A binder for this site had to grip a surface made mostly of loops, where a tryptophan and other nonpolar side chains lay among charged residues and backbone groups that need hydrogen-bond partners once water is displaced. The target was a thioredoxin family protein from Mycoplasma phocimorsus, and the binder was a nanobody. All structures and binding effects were computed, not measured.

Target: MLLETTKSQLGNTLETGTKLLVFHAVWCPPCKMLKGELEQLDKLDLLPIFRVDIDVDKQFATDHGVQSIPTGFVYKDGQIVDKFQGFQTVDQLKSLVEKYL

Starting nanobody: EVQLLESGGGLVQPGGSLRLSCAASGRSISGYSMAWFRQAPGKERELVSEIKPDGGTSYADSVKGRFTISRDNSKNTLYLQMNSLKPEDTAVYYCNARRLLGGMVPFYWGQGTLVTVSS

Here is the predicted structure of the unmutated complex.
Amino acid sequence: MLLETTKSQLGNTLETGTKLLVFHAVWCPPCKMLKGELEQLDKLDLLPIFRVDIDVDKQFATDHGVQSIPTGFVYKDGQIVDKFQGFQTVDQLKSLVEKYL
Amino acid sequence: EVQLLESGGGLVQPGGSLRLSCAASGRSISGYSMAWFRQAPGKERELVSEIKPDGGTSYADSVKGRFTISRDNSKNTLYLQMNSLKPEDTAVYYCNARRLLGGMVPFYWGQGTLVTVSS
Repeated sequence: MLLETTKSQLGNTLETGTKLLVFHAVWCPPCKMLKGELEQLDKLDLLPIFRVDIDVDKQFATDHGVQSIPTGFVYKDGQIVDKFQGFQTVDQLKSLVEKYL
Repeated sequence: EVQLLESGGGLVQPGGSLRLSCAASGRSISGYSMAWFRQAPGKERELVSEIKPDGGTSYADSVKGRFTISRDNSKNTLYLQMNSLKPEDTAVYYCNARRLLGGMVPFYWGQGTLVTVSS
């Protein structure tokens, strides 16, 4: 599952299981490239993937210390256990998230 | 790191004019795309205008012909000239700097300056 969302729409979703949270913006070329890789990752059906537009939910990005995009966080049971900055291939994303499934 | 500080906001009557400034420090803005965003109460933040490092500009349709973005690299400062102001231009105006670096885009925000257009 790959969804565009905000903090309020997520509610308590990040508190359980393994999730990938990715911050992006529409004016960000590497974010557009990453979206294609995230779509390939989603086809593997490993974990839910959430995208947050930093111009829609600036505070959520700020609370995560995001100062460049794309930036992603791997959540496990409500805690950030890993992260990435910048463009990643589907193989890099898979290797990252598999450690926590 | 780039620090951005907006100024020039205030109360102005409809039809009036106002010039916003955004002073940058820490690094030269000459290599950055600079932008003004605004956020009215209860609304999402929206892009108002952008000026690229090569001088190319763009404007939201709602402000075209009334607002002019400019930069002075020698003063490390971004400007927004706002003419023919309307009540719907009332918002907090934010300065933004961003630069594509390989596979990522670092970005910086100012703290904002309030513009109120009211009788």

Numbering ran sequentially along each chain rather than by an antibody scheme, and residues below are the binder's unless assigned to the target. The starting design, the first lead, relied on its third hypervariable loop, CDR3. There, G103, V105 and F107 made backbone-to-backbone hydrogen bonds with target F87, I69 and Q67, respectively.

## Trial 1

R98N+G103A+V105I+F107L changed all three hydrogen-bonding residues, plus R98, which rested on target W27. The binder ended up with far worse predicted binding. No reliable pose emerged, so no single edit could be blamed.

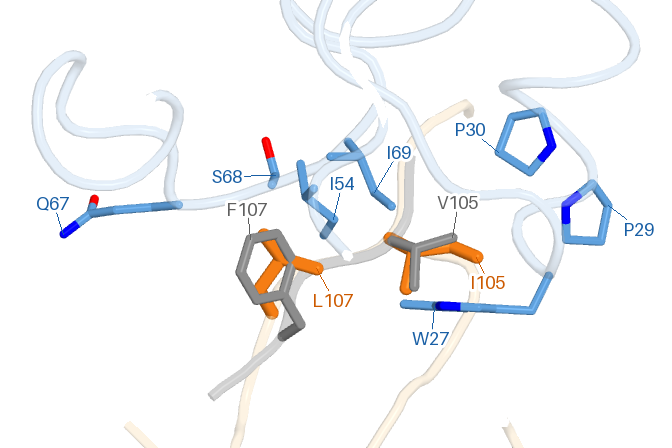
F107L and V105I near target W27, P30 and I69, with old side chains gray, new ones orange and target residues blue. These views use one predicted model apiece and draw its polar contacts as dashes; the text goes by what most predictions agree on, which may be fewer bonds.

## Trial 2

V105L lengthened a side chain lying against target W27, C28 and P30. With this edit, predicted binding went up, and the variant became the current lead.

L105 lost target P30 but kept its other contacts, while framework residues F37, E44 and R45 gained contacts with target W27, V56 and D55, respectively. Leucine branches farther from the backbone than valine, which may have let the framework settle closer.

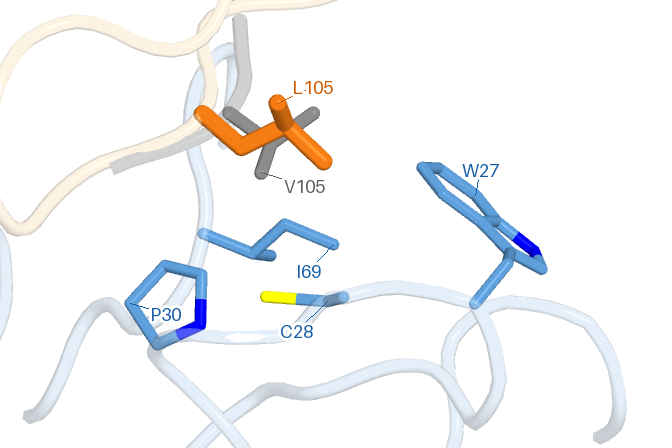
V105L beside target W27, C28, P30 and I69.

## Trial 3

P106L+F107L replaced a proline touching target S68 and a ring spanning target W27, I54 and V66 through I69. When the pair entered the current lead, predicted binding improved, and both edits were carried forward.

L107 kept target W27, I69 and the backbone bond. L106 only grazed target Q67 and S68, and M104 gained target S68. A smaller side chain at 107 or release from proline's rigidity may have eased the fit.

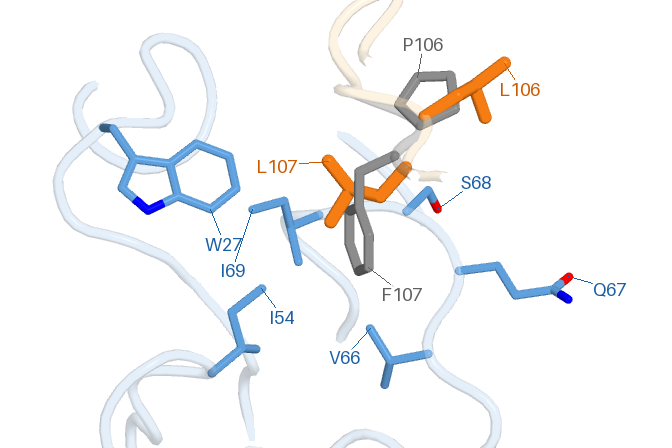
P106L+F107L near target W27, Q67, S68 and I69.

## Trial 4

L100I+L107I altered one leucine on target P30 and another on target W27 and I69. The pair rendered the binder far less sticky in the prediction, with no dependable pose. Isoleucine is as nonpolar as leucine, so shape was the likelier problem.

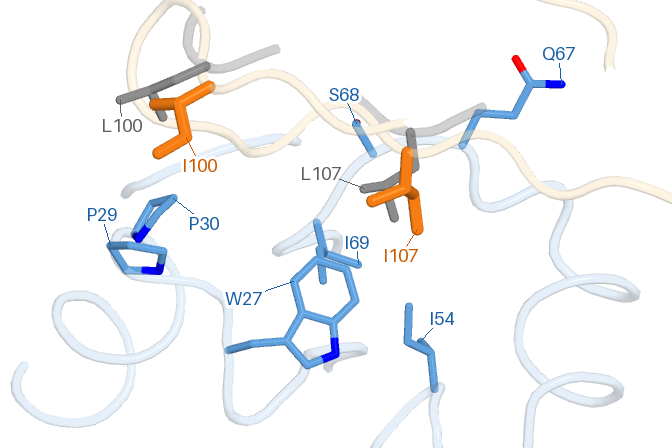
L100I+L107I near target W27, P30 and I69.

## Trial 5

G103Q+M104W+L105Y+L107H changed the glycine bonded to target F87, the methionine on target S68 and Q85, and both leucines on target W27. Built into the current lead, these edits greatly loosened predicted binding. The pose was uncertain, though the added bulk may have crowded the loop.

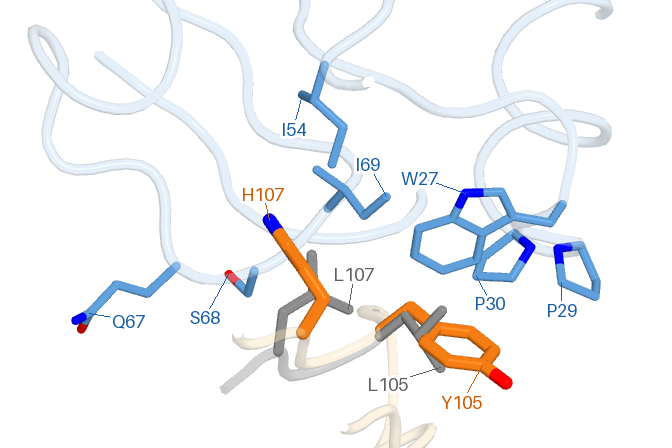
L105Y and L107H near target W27, P30 and I69.

## Trial 6

R98K+G103L+L105G+L106F altered two contacts with target W27, the residue bonded to target F87, and the lightly engaged L106. The binder was predicted to end up binding far worse and could not be placed reliably. Glycine at 105 removed a packing side chain, one plausible cause.

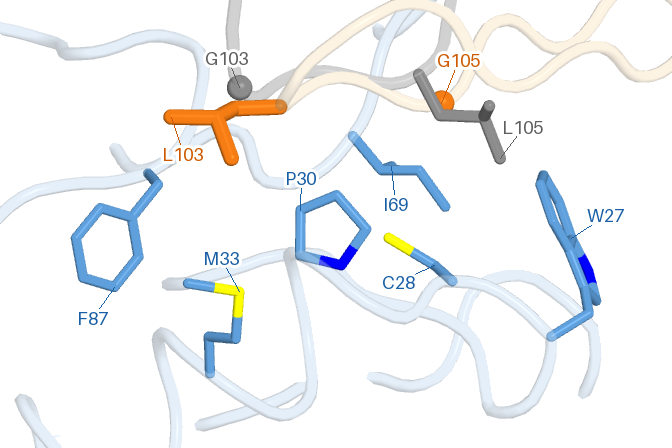
G103L and L105G near target W27, C28 and F87.

## Trial 7

L105F+L107F put aromatic rings where leucines met target W27, C28 and I69. Once they were applied, computed binding fell steeply, and no trustworthy pose remained. Two rigid rings may have been too much to fit around the target's tryptophan.

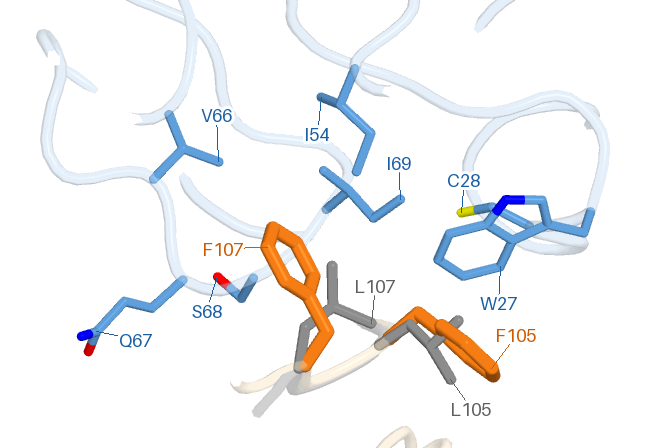
L105F+L107F beside target W27, C28 and I69.

## Trial 8

R98T+G103A+L105T+L107I replaced three residues touching target W27 and the glycine bonded to target F87. When these were introduced, predicted binding was greatly weakened, with the pose unresolved. Threonine's hydroxyl may have suited the nonpolar surroundings of 105 poorly.

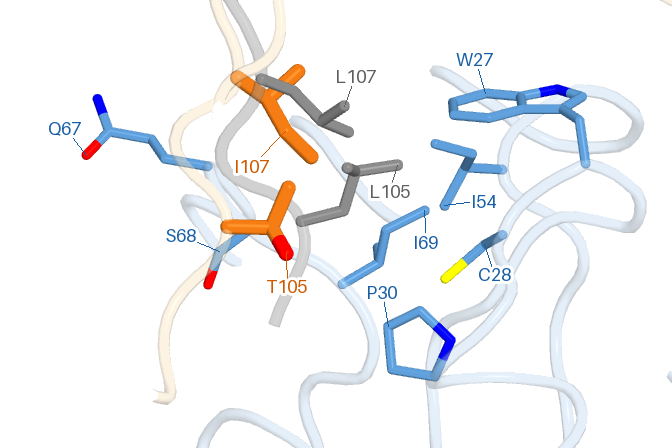
L105T and L107I, laid onto the earlier design's pose, near target W27, C28 and I69.

## Trial 9

R98A+L105G+L106I+L107I changed the same three neighbours of target W27, plus L106 beside target Q67 and S68. The set made the modelled binder far less sticky and left no credible pose. Trimming 98 and 105 probably sacrificed packing, although I107 was also suspect, as in trials 4 and 8.

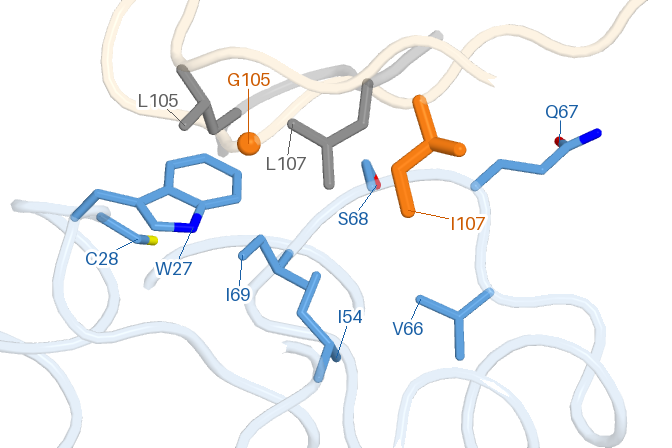
L105G and L107I near target W27, C28 and I69.

## Trial 10

G103P+L106V replaced the glycine bonded to target F87 and the leucine skimming target Q67 and S68. Engineered into the current lead, the pair roughly preserved predicted binding and was not kept.

P103 lay against target G86 and F87, while V106 stayed peripheral. The backbone bond survived although proline has no amide hydrogen, implying that 103 supplied the carbonyl.

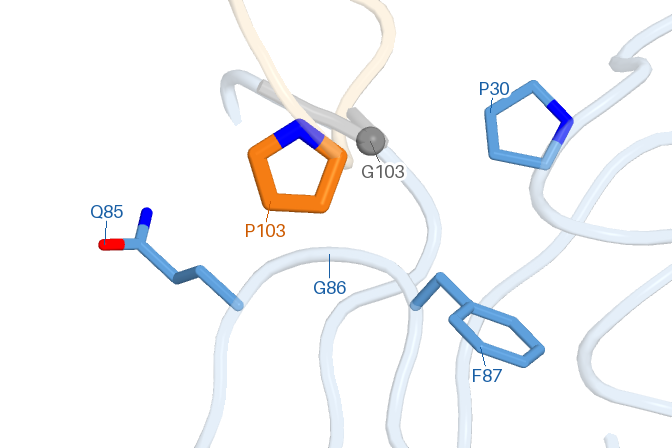
G103P beside target Q85, G86 and F87.

## Trial 11

G103L+M104L+L106D+L107F edited the stretch facing target F87, Q85, Q67 through I69, and W27. The binder ended up far worse in computed binding.

L103 reached target M33, L104 added target I69, and F107 spread to target I54 and V66 but left target W27. D106 hardly engaged. Framework Q39 and R45 lost hydrogen bonds to target K58 and D55, suggesting that the new loop contacts came at the framework's expense.

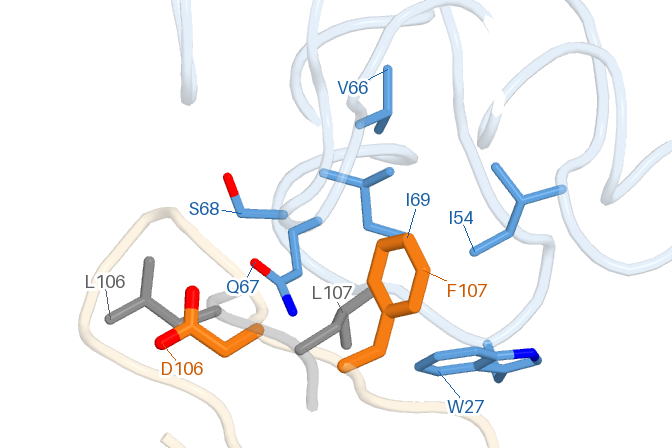
L106D and L107F near target W27, I54 and Q67.

## Trial 12

K52S+M104Y+L105V+L107F changed a CDR2 lysine without lasting target contact, the methionine on target S68 and Q85, and both leucines on target W27. With these applied, predicted binding dropped sharply.

V105 and F107 recovered their starting contacts, Y104 lost target Q85, and S52 stayed uninvolved. F37 left target W27, and the same framework hydrogen bonds vanished, again suggesting poorer seating.

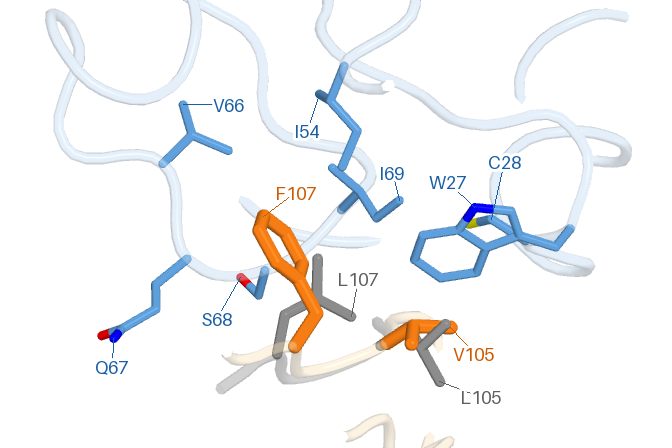
L105V and L107F near target W27, C28 and I69.

## Trial 13

G103I added a branched side chain where glycine had offered only a backbone bond to target F87. Introduced alone, it greatly weakened predicted binding. I103 kept the bond and packed against target G86 and F87, so the contacts did not explain the loss.

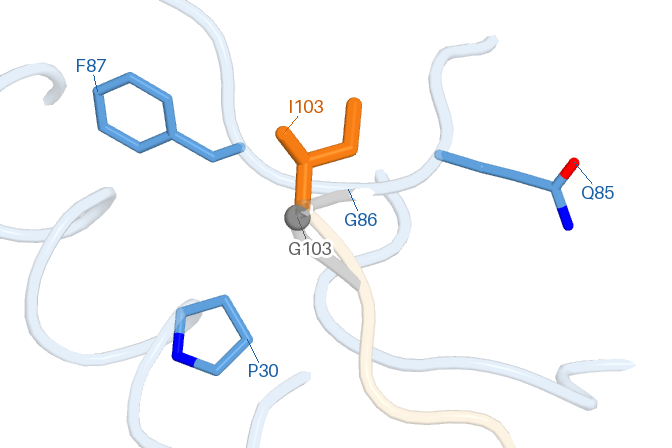
G103I beside target Q85, G86 and F87.

## Trial 14

L105I+L107F exchanged the leucines covering target W27, C28 and I69. The pair rendered the binder far less sticky in the calculation. Both backbone bonds persisted, I105 added target P30, and F107 regained its broad footprint. Fit apparently mattered more than touching additional residues.

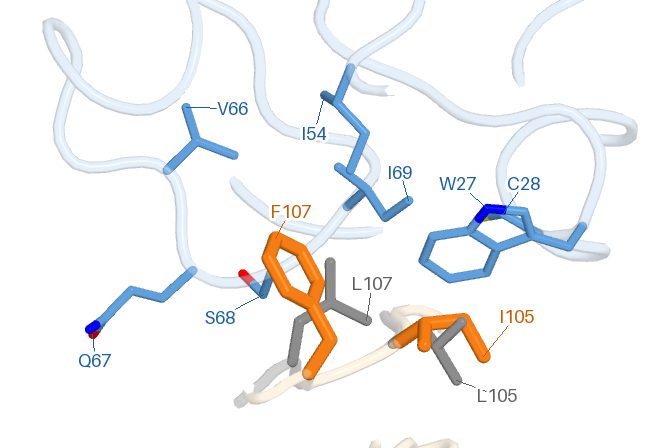
L105I+L107F near target W27, I54 and I69.

## Trial 15

R98N+R99L+G103I+M104F replaced the arginine on target W27, an arginine without stable target contact, the glycine bonded to target F87, and the methionine on target S68 and Q85. Together, the edits tightened predicted binding, and this variant became the current lead.

N98 only brushed target W27, L99 stayed uninvolved, I103 packed as in trial 13, and F104 kept methionine's partners. Removing two positive charges or adding a ring may have helped the loop accommodate isoleucine, but no variant separated these possibilities.

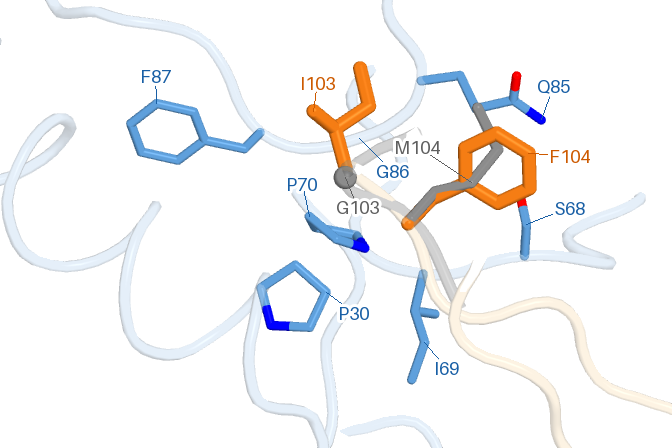
G103I and M104F near target S68, Q85, G86 and F87.

## Trial 16

L106H put a polar ring where leucine scarcely met target Q67 and S68. The binder ended up with worse predicted binding, and the edit was dropped. H106 lay against target Q67 and hydrogen-bonded to its backbone, which perhaps failed to repay the cost of shedding water.

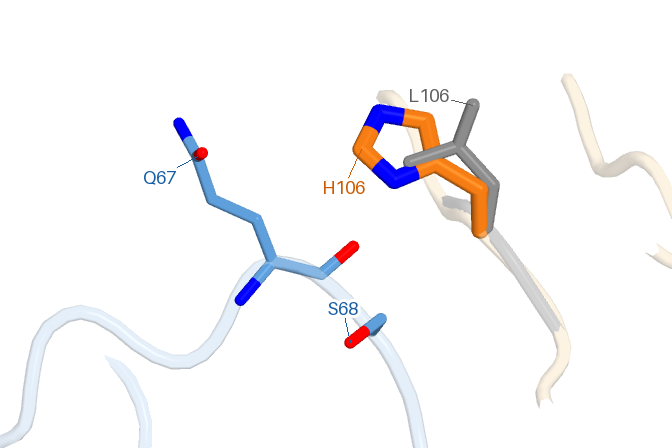
L106H beside target Q67 and S68.

## What the predictions favored

The best design came from trial 15. It carried R98N+R99L+G103I+M104F+V105L+P106L+F107L, had a confidently modelled interface, and was predicted to bind far better than the start.

Final nanobody: EVQLLESGGGLVQPGGSLRLSCAASGRSISGYSMAWFRQAPGKERELVSEIKPDGGTSYADSVKGRFTISRDNSKNTLYLQMNSLKPEDTAVYYCNANLLLGIFLLLYWGQGTLVTVSS

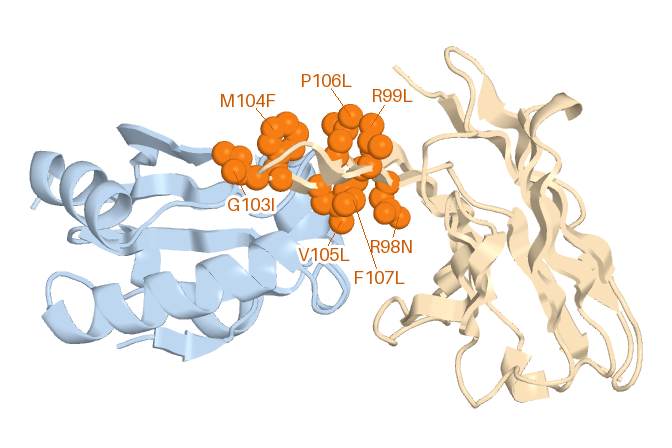
The final complex, with the target pale blue, the binder pale orange and side chains differing from the start as orange spheres.

The predictions favored a CDR3 whose backbone at 103, 105 and 107 paired with target F87, I69 and Q67, with leucines at 105 and 107 joining F37 and W109 around target W27. The case for L105 was cleanest, since it was tested alone. Nonpolar L100 covered target P30, and F104 covered target S68 and Q85. The framework supplied polar contacts: Q39 and Y94 hydrogen-bonded to target K58, and R45 formed a salt bridge with target D55.

The main thing to avoid was replacing L105 or L107, as every such variant fared far worse, though always with several edits at once. Position 103 accepted glycine or proline, but isoleucine did well only alongside its companion edits. At 106, a lightly engaged aliphatic residue was favored over histidine, despite the hydrogen bond that histidine offered.